Recognition of a terminal phenylalanine by a nanobody

A phenylalanine closes the chain of the target, a low-complexity protein from Cyanophyceae, whose sequence here may represent a single domain. It offers a binder both a broad aromatic ring and the polar backbone of a chain end.

Target sequence: MKKLLFTACCVLPLAIAPQVRAENLTHLSQLLSSRQCQNCQLTRSGLANARLDGADLRGADLRQANLSRADLSLADLRGANLTGASLVGANLAGADLEGANLDGADLREAYLAGANFTNTSLRTFYIARAVGLLDAPVSAEQLYQWGFVEGENKNYRMAIAYYDAAANQEPDNGAIYLSRAIARYQLRDFAQAQQDATFAQTLFTSQGSTVGVDASQRLLDEIDLALNPKQDSGNTAGNILSAISSVLLRFFF

Starting nanobody: EVQLVESGGGLVQPGGSLTLSCAASGSISSFASMAWYRQAPGKKRELVAGITRGGFKGYADSVKGRFTISRDNAKNSVYLQMNSLRAEDTAVYYCAVKRGLFSEIAHWGQGTLVTVSS

Modelled complex:
Amino acid sequence: MKKLLFTACCVLPLAIAPQVRAENLTHLSQLLSSRQCQNCQLTRSGLANARLDGADLRGADLRQANLSRADLSLADLRGANLTGASLVGANLAGADLEGANLDGADLREAYLAGANFTNTSLRTFYIARAVGLLDAPVSAEQLYQWGFVEGENKNYRMAIAYYDAAANQEPDNGAIYLSRAIARYQLRDFAQAQQDATFAQTLFTSQGSTVGVDASQRLLDEIDLALNPKQDSGNTAGNILSAISSVLLRFFF
Amino acid sequence: EVQLVESGGGLVQPGGSLTLSCAASGSISSFASMAWYRQAPGKKRELVAGITRGGFKGYADSVKGRFTISRDNAKNSVYLQMNSLRAEDTAVYYCAVKRGLFSEIAHWGQGTLVTVSS
Repeated sequence: MKKLLFTACCVLPLAIAPQVRAENLTHLSQLLSSRQCQNCQLTRSGLANARLDGADLRGADLRQANLSRADLSLADLRGANLTGASLVGANLAGADLEGANLDGADLREAYLAGANFTNTSLRTFYIARAVGLLDAPVSAEQLYQWGFVEGENKNYRMAIAYYDAAANQEPDNGAIYLSRAIARYQLRDFAQAQQDATFAQTLFTSQGSTVGVDASQRLLDEIDLALNPKQDSGNTAGNILSAISSVLLRFFF
Repeated sequence: EVQLVESGGGLVQPGGSLTLSCAASGSISSFASMAWYRQAPGKKRELVAGITRGGFKGYADSVKGRFTISRDNAKNSVYLQMNSLRAEDTAVYYCAVKRGLFSEIAHWGQGTLVTVSS
């Protein structure tokens, strides 16, 4: 039966492109009943809270699907297109994401521990509180961005974990250490914050970044104030942290 | 070479609104980030707002809650919605792009003047 595809294709270029992605109810029913849906057309499908553990979704088109809080543990998603999908709070533990595309996907609060990320595309920043992304084979730049996102969400321990991974790949990148120092400062880990800020300053000095040197020194001064609270309490600590935050944004922009 | 052309500047009263546009001569999806900077008379150029290729947005503290950055890849354009404008927002506003997030700014626009005055 080709009625929906044929009719939509013949009419749409002239008026309003219908959502040619109107749910393929046959494929949706097949998925929900059998969990076998290779190459299915599931664009924009409503699959919130769906029980899809172990499902075969190889090559499925899941663009912009709602998979929020779905159970996809151990699912076979090799080559699936998840671009722009909602996976908020989804369970992807042990899922096979080889060759899958998750660009722009919403992974906030998703559980991805043990997932296979071989050749997976992960160009998204909607990752706050996701678990298991440290295993992803992404660049230091991407790991740094994820750390920054967690830090902006006050998830400082997760931010530090991403910065650790980024630093392992790019150990001479002062921006990573300065950002990790701020996260450590927010956790009141002042000795470790001081070590990171000092190392960042050393790197920025050797690289000729006067902006980075100044930002590192401002953080070091803030750490010293925190360790020696008898100093003038009329300081502008909030303004100093704002100034450092402005420098951190310039690493992005 | 990519060219960036800003528009939408002008004279506005305090509390008013303006929308700035930055049109690029080529695809903006090839840049890692796009940003708005501003320079008030006698001051250093400062970051106002930025947006990365993946959609991450950042704002200077002085404009948080008042300014919103957005982009339209189909029109190769970046926008800055400025609300609740104050006298201290008076500056020349510049569009800028980076090819990589840790790189130097690759291209600057020519700037558009925003004046906030009674």

Residues are numbered sequentially along each chain, with no antibody numbering scheme. In the starting complex, that phenylalanine, target F253, lies among binder residues S33, A35, L47, T52, F56 and K98, while binder Y37 hydrogen-bonds to its backbone. The binder's CDR3 loop also reaches a helical surface around target E141 and Y144.

All structures and effects described here are computational predictions, evaluated at the interface, and none is measured. Each round makes one edit to the template, meaning the best design so far.

Round 1. The G54D variant, edited in CDR2, is predicted to bind more strongly than the starting design. The glycine only grazes target F125, whereas the aspartate rests against target R123. Binder R53 also comes close to R123, so a carboxylate may help both by adding contact and by easing the repulsion between the arginines. G54D enters the template.

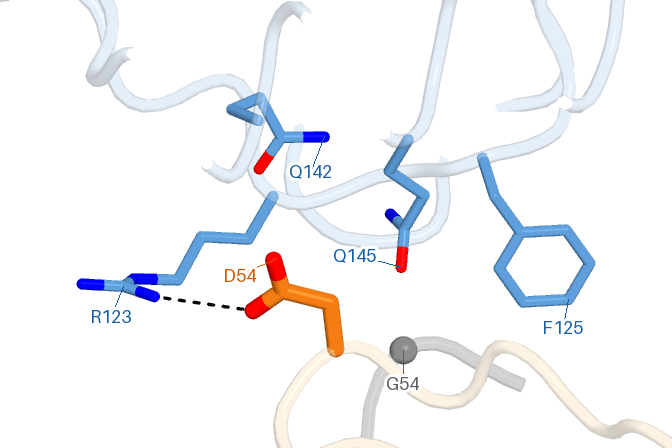
G54D with target R123, F125, Q142 and Q145, showing the old residue in gray, the new side chain in orange and the target's residues in blue. Here and below, any dashes link polar atoms that lie close in one sampled model; the text follows the consensus of the predictions, so the two can differ.

Round 2. For K57R, also in CDR2, predicted affinity is about level with the template. Lysine and arginine each make only marginal contact with target F253, and the positive charge is conserved. Binder K98 gains a hydrogen bond to the backbone of target F251, without evident benefit. The template keeps K57.

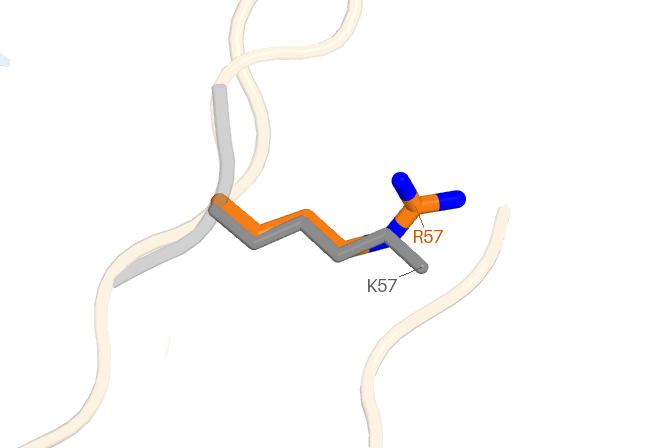
K57R, with no target residue near enough to be drawn.

Round 3. The CDR3 edit I105V is predicted to leave binding essentially unchanged. Isoleucine brushes target F253, and so does valine. Both are branched and nonpolar, and the shorter chain apparently serves equally well at this fringe of the interface. The template keeps I105.

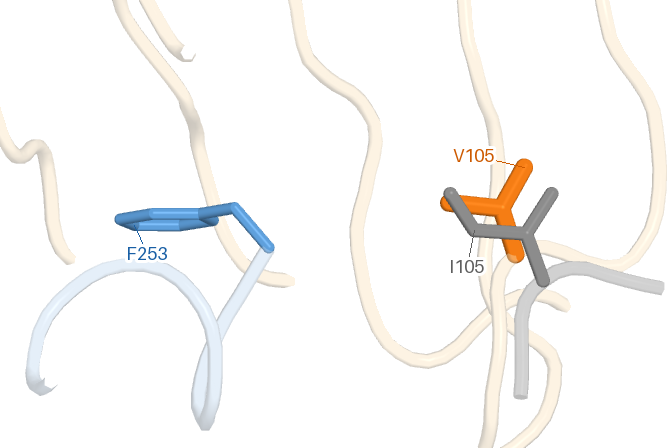
I105V with target F253.

Round 4. The F102V variant, in CDR3, is expected to bind less strongly than the template. The phenylalanine lies against target E141, Y144, N173 and A175, while valine only skims N173, A175 and F251. A large flat ring probably spans this patch in a way that a short branched chain cannot, so hydrophobicity alone seems insufficient. F102 stays.

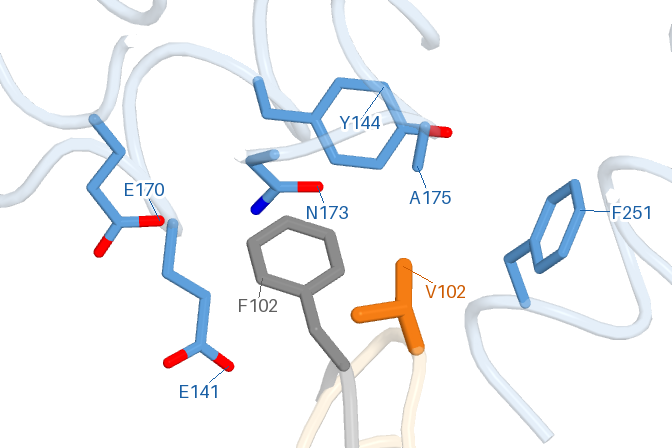
F102V with target E141, Y144, E170, N173, A175 and F251.

Round 5. K98G, near the start of CDR3, brings a large loss of predicted affinity. The lysine hydrogen-bonds to the backbone of target R250 and lies against F253, a double role suited to an amino group on a long hydrocarbon stem. Glycine has no side chain for either task. That is the likely cause, although the variant cannot be placed reliably on the target and its contacts are unknown. K98 stays.

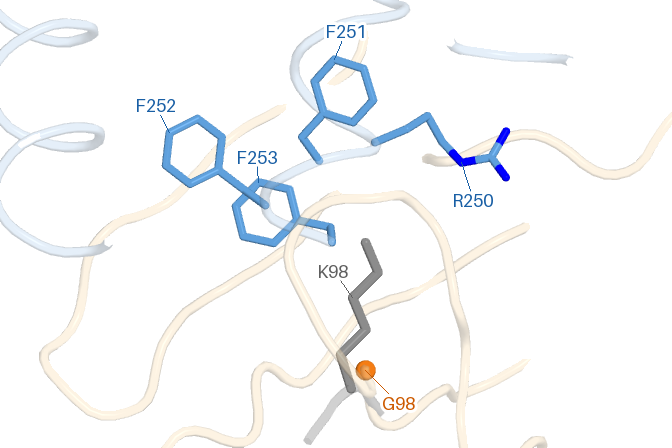
K98G laid onto the earlier design's pose, with target R250, F251, F252 and F253.

Round 6. The CDR2 edit T52L is predicted to enhance binding. In the template, threonine contacts target F253; leucine engages both F252 and F253. A longer, wholly nonpolar side chain plausibly makes a better partner for these adjacent rings. Other shifts may also contribute: binder D54 moves from target R123 to F125, and binder K98 adds a hydrogen bond to the backbone of target F251. Binder F56 loses target F252, and binder F102 exchanges target A175 for E170. T52L joins G54D in the template.

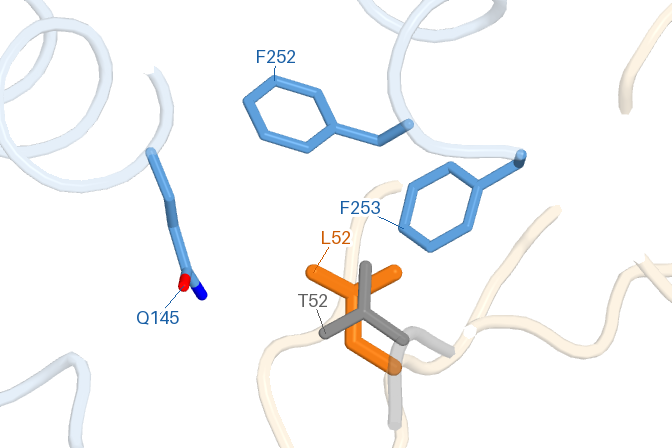
T52L with target Q145, F252 and F253.

Round 7. The G50F variant, at the base of CDR2, is predicted to bind far less strongly than the template. The glycine sits just within reach of target F253, and with phenylalanine there the modelling finds no dependable arrangement of the complex. The new ring may take up room that the target's own ring needs. G50 stays.

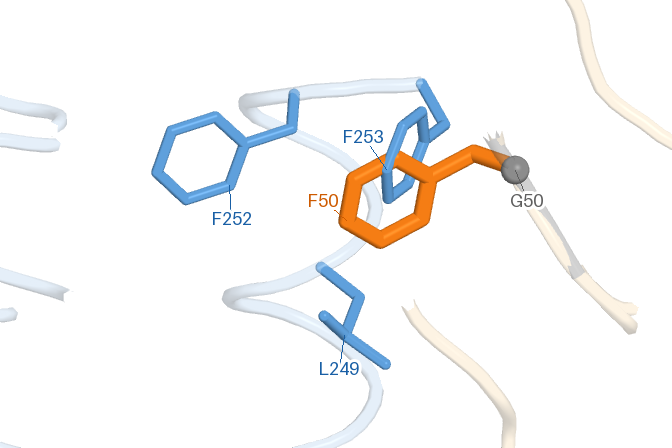
G50F laid onto the earlier design's pose, with target L249, F252 and F253.

Round 8. For D54F, in CDR2, computed affinity falls steeply. In the current template the aspartate touches target F125 and hydrogen-bonds to Q145. Phenylalanine lies against target F125, Q145 and V149 but cannot make that bond. Meanwhile binder F56 loses target V149, and binder L101 gains target Y144 and Q145. The added contacts do not compensate, which suggests that the hydrogen bond or the negative charge matters more here than nonpolar surface. D54 stays.

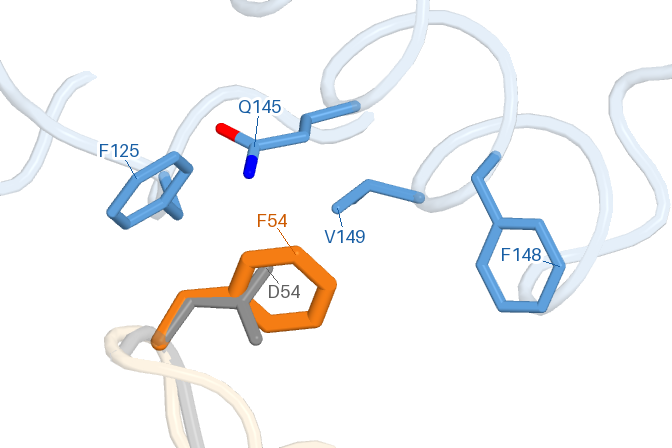
D54F with target F125, Q145, F148 and V149, the old binder laid onto the new pose.

Round 9. The CDR3 edit K98I is predicted to reduce binding greatly. The lysine now hydrogen-bonds to the backbones of target R250 and F251 while flanking F253; the isoleucine variant has no trustworthy bound structure. Isoleucine supplies hydrocarbon but lacks lysine's reach and amino group. Read alongside K98G, this suggests that nonpolar bulk alone cannot fill the role. K98 stays.

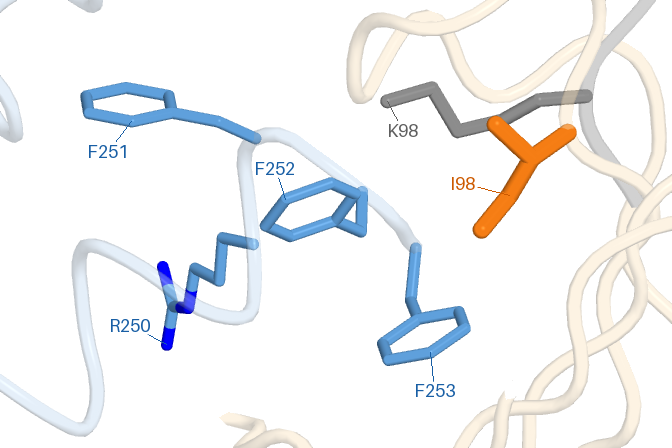
K98I laid onto the earlier design's pose, with target R250, F251, F252 and F253.

Round 10. The L52F variant, in CDR2, is expected to bind much less strongly than the template. Leucine fits against target F252 and F253, whereas the placement of the phenylalanine variant is too uncertain to assign contacts. Since leucine outperforms both threonine and phenylalanine, the space probably suits a medium aliphatic chain and is too tight, or the wrong shape, for a rigid ring. L52 stays.

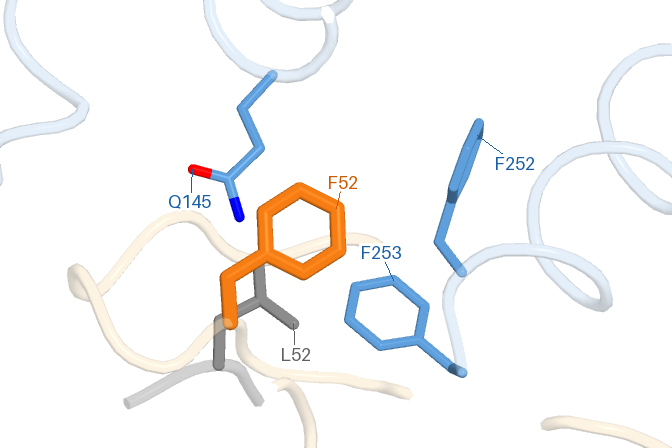
L52F with target Q145, F252 and F253.

Round 11. G100K, in CDR3, brings a gain in predicted affinity. Glycine and lysine alike make only glancing contact with target E141, so direct contacts do not explain the result. Nearby, binder F102 trades target E170 for A175, settles against target F251 and forms a backbone-to-backbone hydrogen bond with it. Binder K98 loses its own bond to F251, and binder F56 loses target V149. Replacing a flexible glycine may steady the loop, and attraction to the acidic E141 may help, though no salt bridge is seen. G100K enters the template.

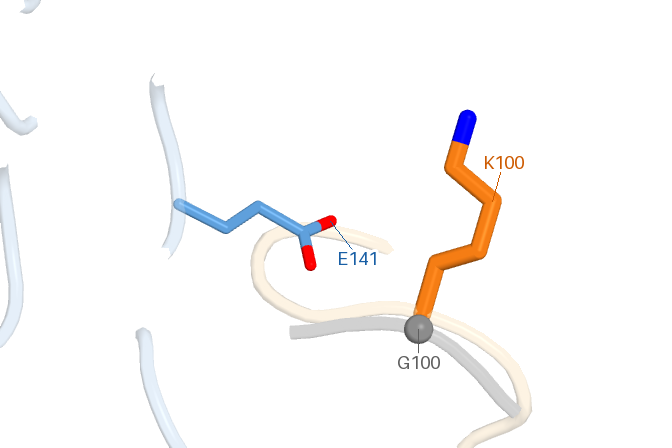
G100K with target E141.

Round 12. The CDR3 edit I105T is predicted to reduce binding. Isoleucine's light touch on target F253 disappears, and threonine makes no consistent contact with the target. Valine, nearly the same size as threonine, is tolerated in round 3, albeit on an earlier template. Polarity is therefore a likelier cause than size. I105 stays.

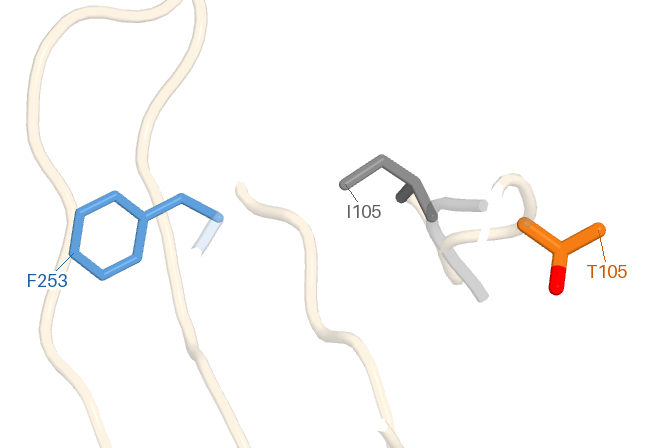
I105T with target F253.

Round 13. The G50K variant, in CDR2, is predicted to bind far less strongly than the template. Glycine borders target F253, and the lysine variant yields no reliable complex. A flexible, charged chain thus fares much as the aromatic ring does, consistent with a shortage of space, although burying a charge could add to the cost. G50 stays.

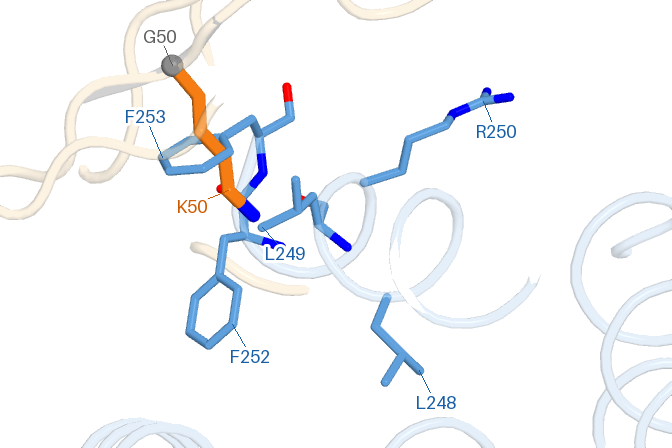
G50K laid onto the earlier design's pose, with target L248, L249, R250, F252 and F253.

Round 14. For G50N, at the same position, the predicted loss of affinity is large. Glycine's faint contact with target F253 gives way to a complex too uncertain to interpret. Aromatic, charged and smaller polar replacements all fare badly, so glycine's value probably lies in the room it leaves or the backbone shape it permits. G50 stays.

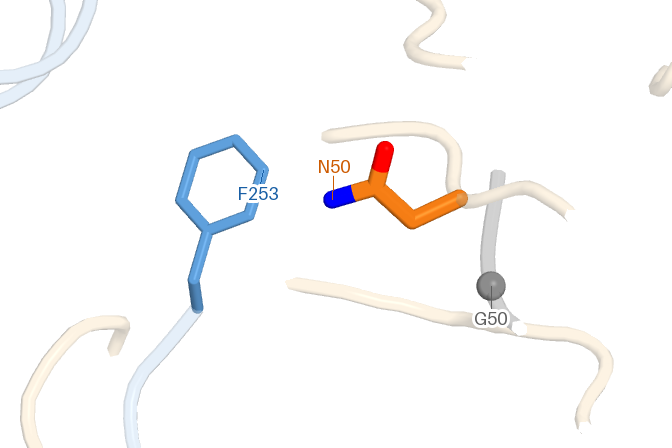
G50N with target F253.

The best design overall is the template from round 11, carrying T52L, G54D and G100K. It is predicted to bind far more strongly than the starting nanobody, and its interface is modelled with confidence.

Final nanobody: EVQLVESGGGLVQPGGSLTLSCAASGSISSFASMAWYRQAPGKKRELVAGILRDGFKGYADSVKGRFTISRDNAKNSVYLQMNSLRAEDTAVYYCAVKRKLFSEIAHWGQGTLVTVSS

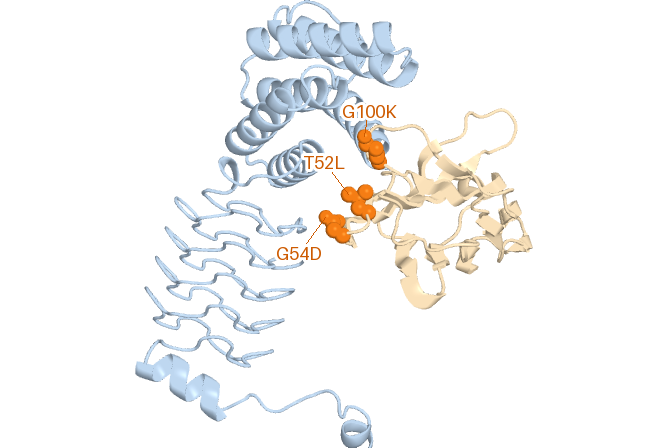
The whole final complex, with the target in pale blue, the binder in pale orange and the side chains changed by T52L, G54D and G100K as orange spheres.

Against this target, the predictions favor a binder that surrounds the terminal rings and hydrogen-bonds to the backbone beside them. Binder S33, L47, L52, F56 and K98 enclose target F253, while binder K98, F102, S33 and Y37 bond to the backbones of target R250, F251, F252 and F253, respectively. Binder L101 bridges target E141 and F252, binder F56 reaches target F125 and F148, and binder D61 bonds to target S242. The roles of unedited positions rest on the modelled contacts alone.

Among the binder positions tested, the predictions favor a medium aliphatic chain at 52, an aspartate at 54 able to bond to target Q145, the long hydrogen-bond donor lysine at 98 and a broad aromatic ring at 102. They prefer lysine to glycine at 100, and accept lysine or arginine at 57 and isoleucine or valine at 105. They disfavor phenylalanine at 52 or 54, the loss of lysine at 98, a small side chain at 102 and a polar one at 105. At position 50 they favor keeping glycine, which appears to leave room for the target's last ring.